# Nanobody substitutions against a Fibrobacteraceae helix-turn-helix protein

Target, a helix-turn-helix protein from Fibrobacteraceae: MKTLDSFGSYISEKRRERGLSLRRFAELIGKAPSYVCDIEKGKKNPVEKDFLEKIANVLNLLENEKNKLFDLSANARRDVAPTDLTEYIKATPLAAIALRSAKSSKITDEQWRKIIDIIQKVK

Starting nanobody (VHH): DVQLQESGGGLVQAGGSLRLSCAASGSISSDYDYGWWRQAPGKEREFVARIELGGDSHLADSVKGRFTISIDSAENTLALQMNRLKPEDTAVYYCFAVNPNNYWGQGTQVTVSS

Computed backbone of the complex, before any changes:
């Protein structure tokens, strides 16, 4: 797995893998080609959930690829968490309480792994 | 909404050919890009091919030179011609349409025996 992707380079890579021209991609996501060019070059770093989901749909991203897209978008902005997570936390007060408790308790990576296992078994 | 229905899958010996078809519920439209993805047992989905009506087509590197994607506007179908099939091509093949929402068929099984 590559760990050096930027938001723009990731989009460019996925677009090219699907054989999408910059102009066709822009058309499908409802933007000007120059706007997409700026995104791929790192000059623009959109974080809006609905727009990122549109990108993910047009590129047919797998769930882990969509999560990476949101993470890369947030990483380009130091003051923003991934917007899919921020909306979940806003809608779920207990999630915010749990995260603050985890932070204040300085829970370890091992403890986080156990929590993740519990969450995944709810399925 | 677009409803998609694949057909043409089956069992074929290595080196053989199959032609997959995908029928769309509405007219094939220049508003959508169409294509094929596949999923082998125990693996994640993998891009195969994409085509724009009246525009360019693109094949994944793993199938270039062996597969061809086409649209038959008169029959309102998308096709994937698969030649020189290999055991590695064994997968469920899914037709898709996108703008910007995704629509997928139920899949058709292709099995390539050695």
């Amino acid at each position: 797995m590559k760990t050096l992707d930027s938001f723009g380079s990731y989009i460019s890579e996925k677009r090219r893998e699907r054989g999408l021209s910059l102009r066709r991609f822009a058309e499908l996501i409802g933007k000007a080609p120059s706007y997409v060019c700026d995104i791929e070059k790192g000059k623009k770093n959109p974080v809006e959930k609905d727009f990122l989901e549109k990108i993910a749909n047009v590129l047919n991203l797998l769930e882990n690829e969509k999560n990476k897209l949101f993470d890369l978008s947030a990483n380009a902005r130091r003051d923003v968490a991934p917007t899919d997570l921020t909306e979940y936390i806003k809608a779920t007060p207990l999630a915010a309480i749990a995260l603050r408790s985890a932070k204040s308790s300085k829970i370890t990576d091992e403890q986080w792994r156990k929590i993740i296992d519990i969450i995944q078994k709810v399925k | 909404d677009v409803q998609l229905q694949e057909s043409g899958g089956g069992l074929v010996q290595a080196g053989g050919s199959l032609r997959l078809s995908c029928a769309a519920s509405g007219s094939i439209s220049s508003d959508y890009d169409y294509g094929w993805w596949r999923q082998a047992p125990g693996k994640e989905r993998e891009f195969v091919a994409r085509i724009e009506l009246g525009g360019d087509s693109h094949l994944a590197d793993s199938v270039k030179g062996r597969f061809t994607i086409s649209i038959d506007s008169a029959e309102n179908t998308l096709a994937l011609q698969m030649n020189r099939l290999k055991p590695e091509d064994t997968a469920v093949y899914y037709c898709f349409a996108v703008n910007p929402n995704n629509y997928w068929g139920q899949g058709t099984q292709v099995t390539v025996s050695s």

The target site combines helical residues R18, R24, L28, K54, N57 and V58 with loop residues G19, L20, N60 and L62. The nanobody meets it with all three CDRs and part of its framework. Numbering is sequential along each chain, with no antibody scheme applied.

All structures and binding outcomes here are computational estimates, and none has been measured. Each candidate is compared with the parent sequence, the best design up to that point. Substitutions are always in the nanobody.

## Y32S

The predicted effect of Y32S is negative. Either side chain at this CDR1 position only grazes target R24, but elsewhere nanobody H58 loses contact with target R18, and nanobody N99 with target L28. The tyrosine may support the interface indirectly, and it stays.

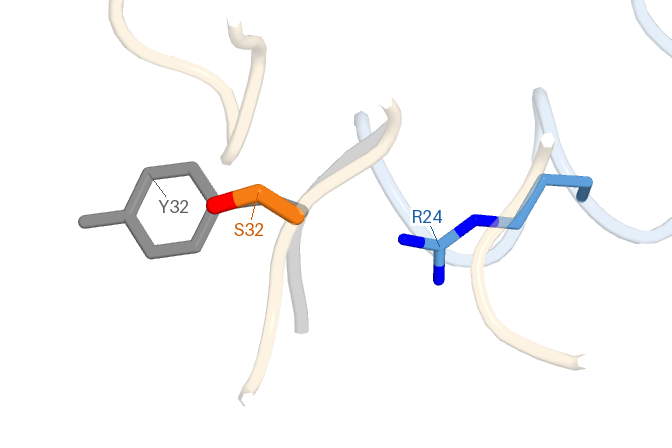
Y32S beside target R24, with the old side chain in gray, the new one in orange and target residues in blue. Throughout, dashed lines are the polar contacts of just the one model drawn; the text follows the consensus of the predictions, so the two can differ.

## G54S + H58F + P100G

With G54S + H58F + P100G, predicted affinity rises, and this candidate becomes the parent sequence. In CDR2, position 54 stays clear of the target, while F58 lies against target R18 and G19 as the histidine did. In CDR3, G100 trades proline's contact with target K54 for a backbone hydrogen bond to target N57. Nanobody D33 replaces N99 against target L28.

Glycine may free the loop to make that bond, and phenylalanine may cover the arginine's aliphatic stem better, but their contributions cannot be separated.

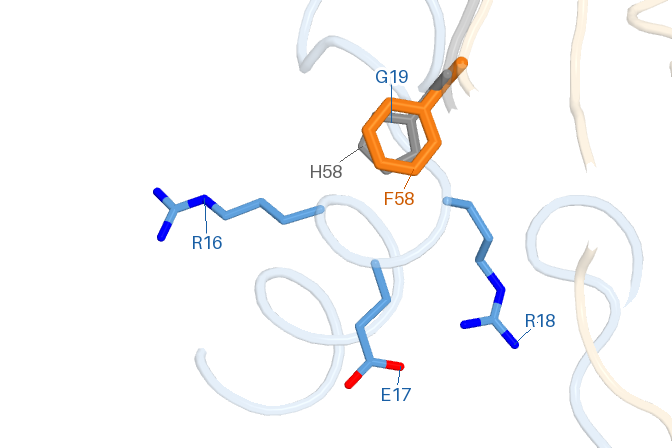
H58F with target R16, E17, R18 and G19.

## S30R + F58L + V98E

S30R + F58L + V98E is computed to be strongly unfavorable, and the complex cannot be modelled reliably. In the parent sequence, these positions meet target R24, R18 and G19, and V58, respectively. Possible costs include a positive charge near R24, a lost ring over R18 and a carboxylate against hydrophobic V58.

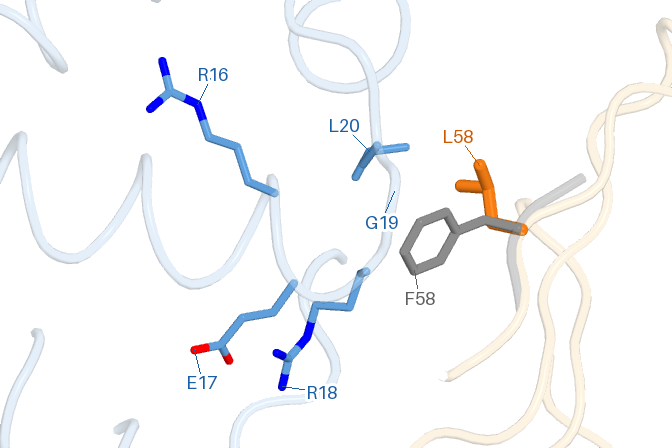
F58L laid onto the parent sequence's pose, with target R16 through L20.

## R50H + N101L + N102Y

R50H + N101L + N102Y comes out behind in the prediction. In CDR2, R50 rests on target L20 and hydrogen-bonds to the target V58 backbone, whereas the shorter histidine only skims target R18 through L20. In CDR3, L101 loses a faint contact with target N57, and Y102 spreads over target N57, V58 and N60, bonding to the backbone of V58 instead of N57. CDR1 contacts also rearrange. The tyrosine's broader coverage apparently does not offset the other changes.

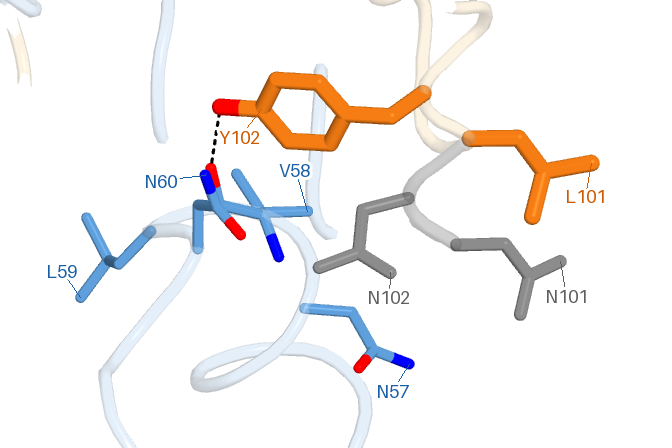
N102Y and N101L with target N57, V58, L59 and N60.

## S30A + E52D + G100L

Predicted affinity falls sharply for S30A + E52D + G100L. A30 keeps the backbone hydrogen bond to target R24, but the shorter D52 loses glutamate's salt bridge to that arginine. L100 retains the bond to target N57 and adds contact with target I29 and K54. The lost bridge or extra bulk in CDR3 could contribute, though neither is isolated.

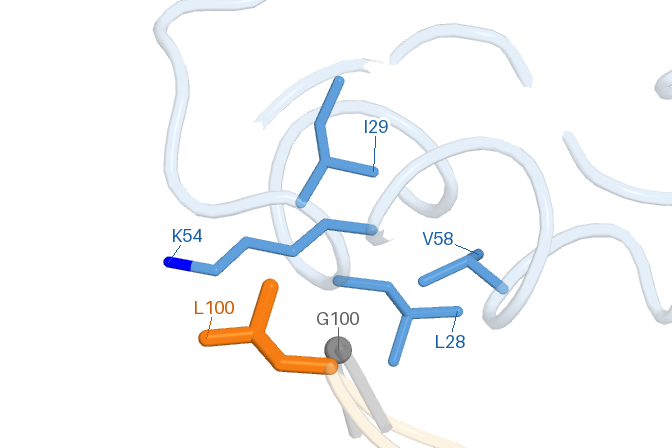
G100L with target L28, I29, K54 and V58.

## D31P + R50G + F96R

D31P + R50G + F96R is predicted to destabilize the complex severely, leaving its arrangement uncertain. Nanobody D31 only brushes target R24 and L28, as F96 does target N60. Glycine removes the whole R50 side chain that reaches target L20 and V58, while proline may distort CDR1 and R96 adds charge near an already basic site.

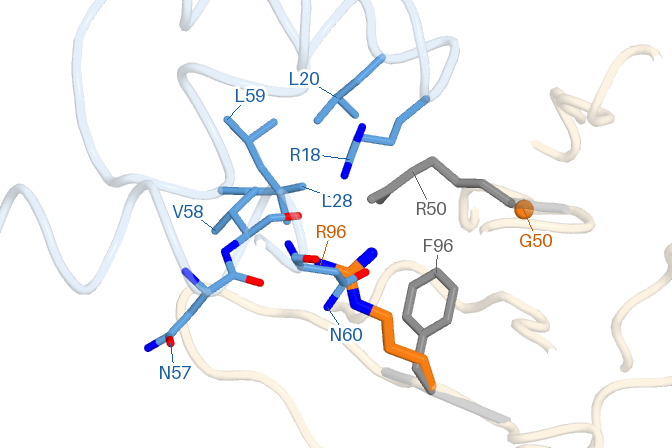
F96R and R50G laid onto the parent sequence's pose, with target residues including R18, L20, V58 and N60.

## F58H + F96D + N102Y

The prediction puts F58H + F96D + N102Y far behind, with no dependable binding geometry. The candidate returns histidine to the position over target R18 and G19, swaps a ring near target N60 for a carboxylate, and replaces the asparagine bonded to target N57. H58 and Y102 each appear in earlier well-defined complexes, so suspicion falls on F96D or the combination.

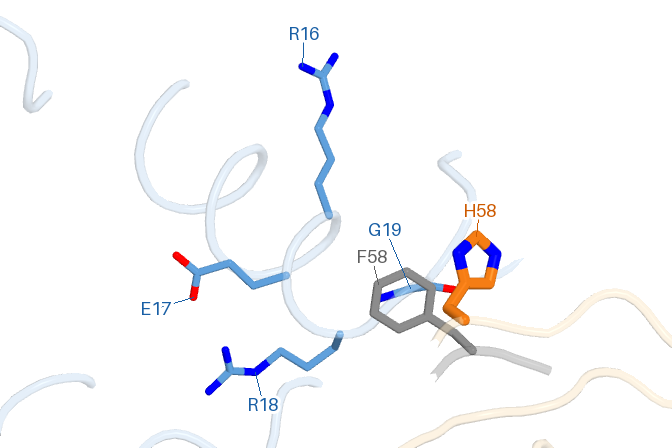
F58H with target R16, E17, R18 and G19.

## R50S + E52M + N102Y

For R50S + E52M + N102Y, the predicted effect is strongly negative, and no clear docking emerges. Serine is probably too short to replace R50 at target L20 and V58, and methionine cannot form a salt bridge with target R24. The side chain bonded to target N57 changes as well.

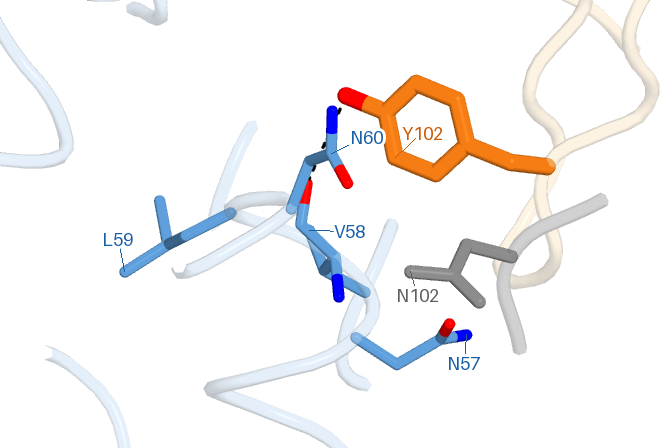
N102Y with target N57, V58, L59 and N60.

## R50M + E52Y + N101H

R50M + E52Y + N101H lowers predicted affinity greatly and leaves the nanobody's placement unresolved. Methionine keeps much of arginine's length but cannot donate its hydrogen bond to the target V58 backbone. Tyrosine puts a bulky, neutral ring where E52 pairs with target R24. N101 has little contact with target N57 to lose, so CDR2 is the likelier source of the drop.

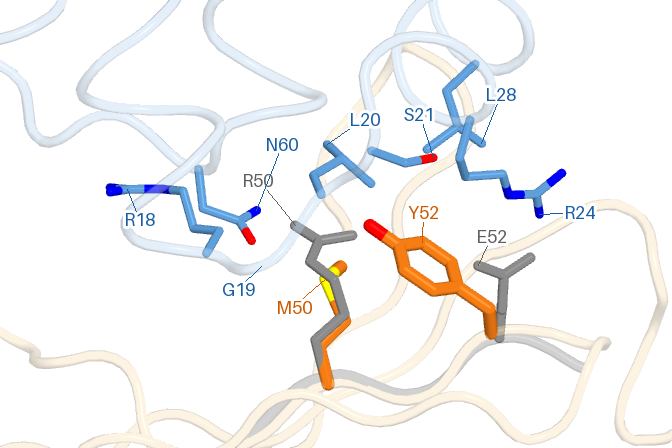
R50M and E52Y laid onto the parent sequence's pose, with target residues including R18, L20 and R24.

## G100E

G100E is computed to be unfavorable. The glutamate keeps the backbone bond to target N57 and gains a salt bridge with target K54. However, nanobody D33 leaves target L28, and the bridge between nanobody E52 and target R24 breaks. A side chain here may shift the whole nanobody, costing more than the new charge pair returns.

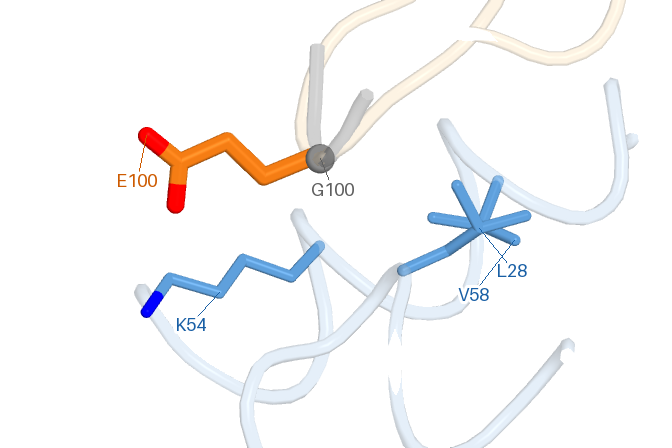
G100E with target L28, K54 and V58.

## R50S

R50S alone is predicted to destabilize the complex greatly, and no trustworthy model results. This isolates the importance of R50. Its long stem reaches target L20 and its guanidinium group bonds to the target backbone, a combination that serine presumably cannot supply. The result fits every earlier candidate that replaces this arginine.

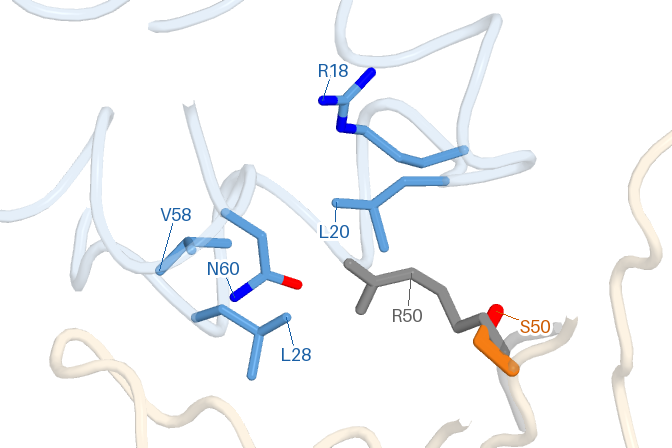
R50S laid onto the parent sequence's pose, with target R18, L20, L28, V58 and N60.

## E52T

The predicted effect of E52T is positive, and the substitution enters the parent sequence. Threonine gives up the salt bridge and scarcely reaches target R24, while nanobody G100 loses its bond to target N57. These contacts do not explain the gain. They do show that this bridge is dispensable here, where nanobody D33 also pairs with R24.

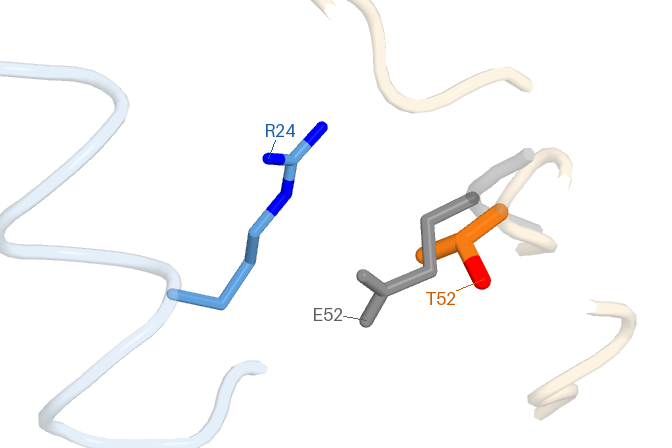
E52T beside target R24.

## F58L + F96Y + N102L

F58L + F96Y + N102L comes out far behind in the prediction. L58 holds target R18 but loses G19, and L102 touches target N57 without hydrogen-bonding to it. Y96 gains a hydrogen bond to target N60, as does nanobody R50, and CDR3 makes new contacts with target L28 and N57. Meanwhile, framework W37 and E44 pull away from target R18 and L62, and nanobody D33 loses packing against target R24. The nanobody seems to settle into a poorer fit despite the new bonds.

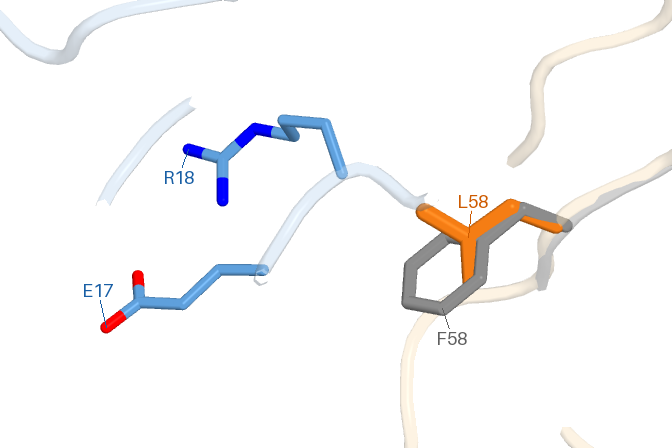
F58L with target E17 and R18, with the old nanobody laid onto the new pose.

## F96L + N99T + N102L

Predicted affinity drops steeply with F96L + N99T + N102L, and the binding mode becomes uncertain. F96 and N99 make only glancing contact with target N60 and L28, respectively, though they may help shape CDR3. Leucine at 102 again removes the amide available for hydrogen bonding near target N57.

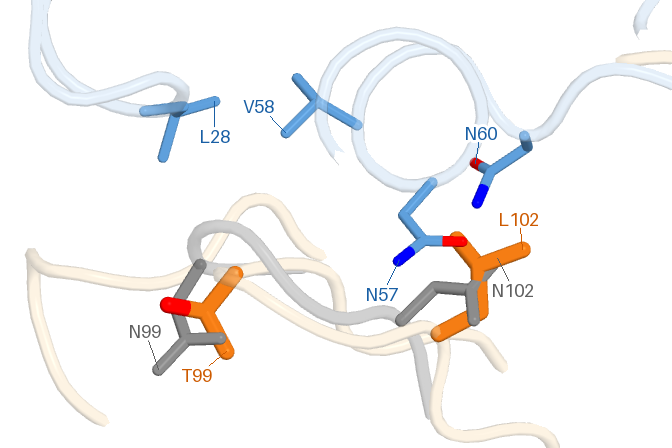
N102L and N99T laid onto the parent sequence's pose, with target L28, N57, V58 and N60.

## S29T + T52K + F58H

The calculation finds S29T + T52K + F58H highly unfavorable and yields no settled complex. S29, in CDR1, has no persistent target contact. Lysine at 52 would place a positive charge near target R24, making repulsion a plausible cause, and histidine offers target R18 and G19 a more polar ring than phenylalanine.

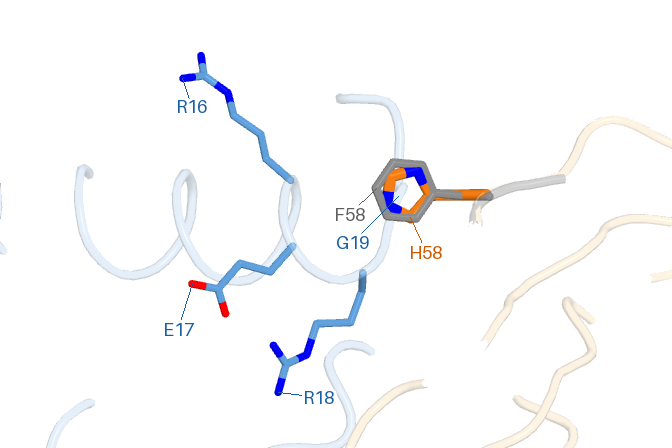
F58H with target R16, E17, R18 and G19.

## S29T + T52E + S54G

S29T + T52E + S54G has a large negative predicted effect. E52 lies against target R24 without forming a salt bridge, and nanobody Y32 loses its backbone hydrogen bond to that arginine. Positions 29 and 54 stay clear of the target before and after, so any influence from them probably comes through loop shape.

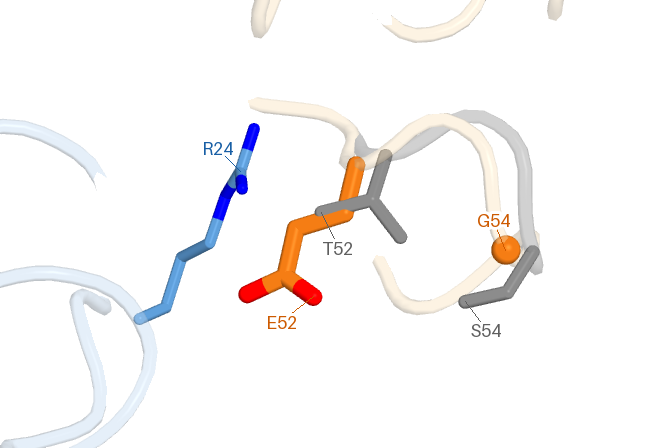
T52E and S54G with target R24.

## S30D + D33S + T52E

S30D + D33S + T52E is predicted to stabilize the complex and becomes the parent sequence. D30 keeps the backbone hydrogen bond to target R24. S33 gives up aspartate's salt bridge to R24 and sits against target L28, while E52 takes over the charge pairing. Nanobody G100 now makes backbone hydrogen bonds with target L28 and N57, and nanobody R50 gains a bond to the target G19 backbone.

One reading is that R24 does best with a single salt-bridge partner, which would also fit E52T. The individual contributions remain unresolved.

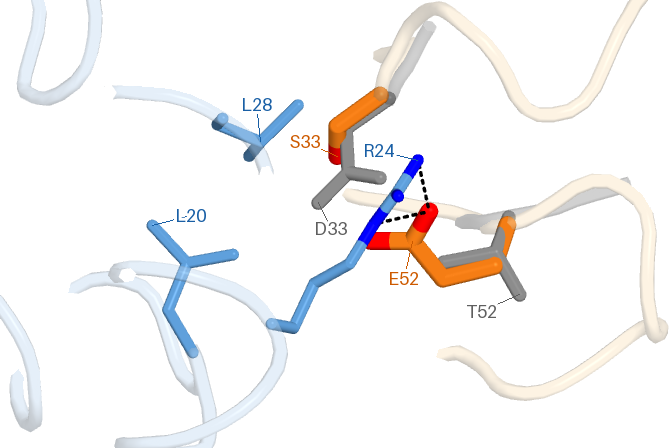
D33S and T52E with target L20, R24 and L28.

## S33N + F58V + N99W

With S33N + F58V + N99W, predicted affinity falls a long way, and the modelled docking is unreliable. Both S33 and N99 grow larger near target L28, which may crowd that spot. Valine is probably too short to cover target R18 and G19 as F58 does.

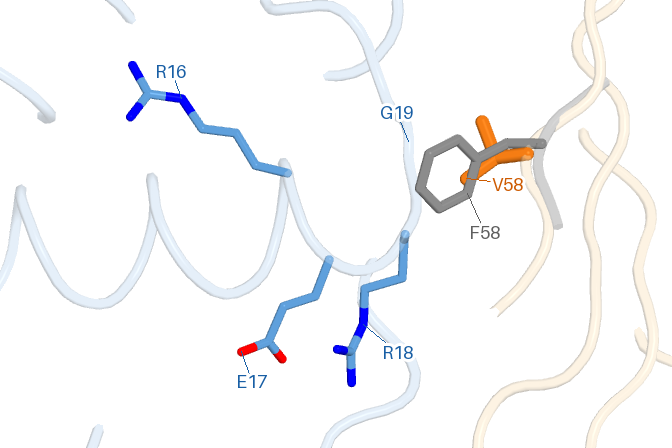
F58V laid onto the parent sequence's pose, with target R16, E17, R18 and G19.

## N99W

On its own, N99W comes out behind in the prediction. Asparagine lightly touches target L28 and V58, whereas tryptophan lies against target E27 and L28. Nanobody D31 gains a backbone bond to target R24, but G100 loses its bond to target N57. The large ring may displace the neighboring CDR3 backbone.

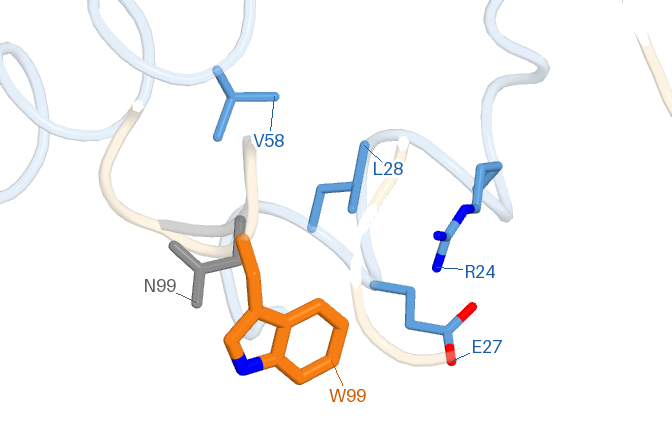
N99W with target R24, E27, L28 and V58.

## The final design and what the target favors

The best design carries S30D + D33S + G54S + H58F + P100G, with position 52 back to glutamate. Its predicted affinity is far above that of the starting nanobody, and its interface is modelled with confidence.

Final sequence: DVQLQESGGGLVQAGGSLRLSCAASGSISDDYSYGWWRQAPGKEREFVARIELSGDSFLADSVKGRFTISIDSAENTLALQMNRLKPEDTAVYYCFAVNGNNYWGQGTQVTVSS

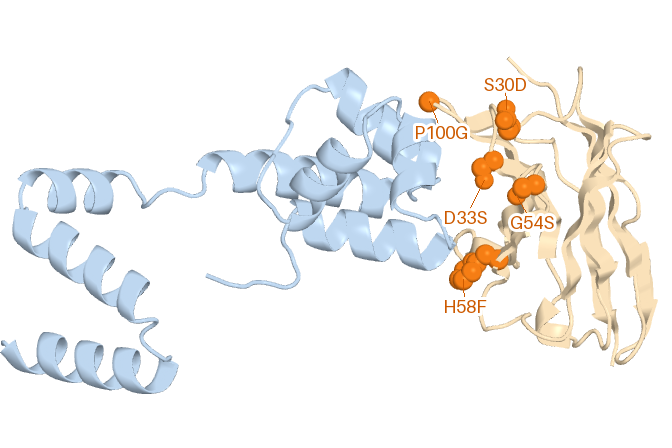
The final complex, with the target in pale blue, the nanobody in pale orange and side chains that differ from the start as orange spheres.

The predictions most clearly favor arginine at nanobody position 50, long enough to lie against target L20 while donating hydrogen bonds to the target backbone, at R18 and G19 in the final model. They also favor an aromatic surface around target R18, supplied by F58 with framework W37 and F47, although position 58 is never varied alone.

At target R24, the favored arrangement is backbone hydrogen bonds from nanobody positions 30 and 32, with a salt bridge from either E52 or D33. Tyrosine is preferred to serine at 32, and a small S33 fits beside target L28.

In CDR3, the predictions favor hydrophobic V98 against target V58, glycine at 100 with its backbone bonded to target L28 and N57, and polar N102 by target N57 and N60. Framework W104 and E44 complete the interface at target N60 and L62.

The predictions argue against replacing R50, adding tryptophan at 99 or putting a large side chain at 100. More tentatively, since the evidence comes from combined substitutions, they disfavor positive charge near target R24, aliphatic residues at 58 and replacement of F96 or N102.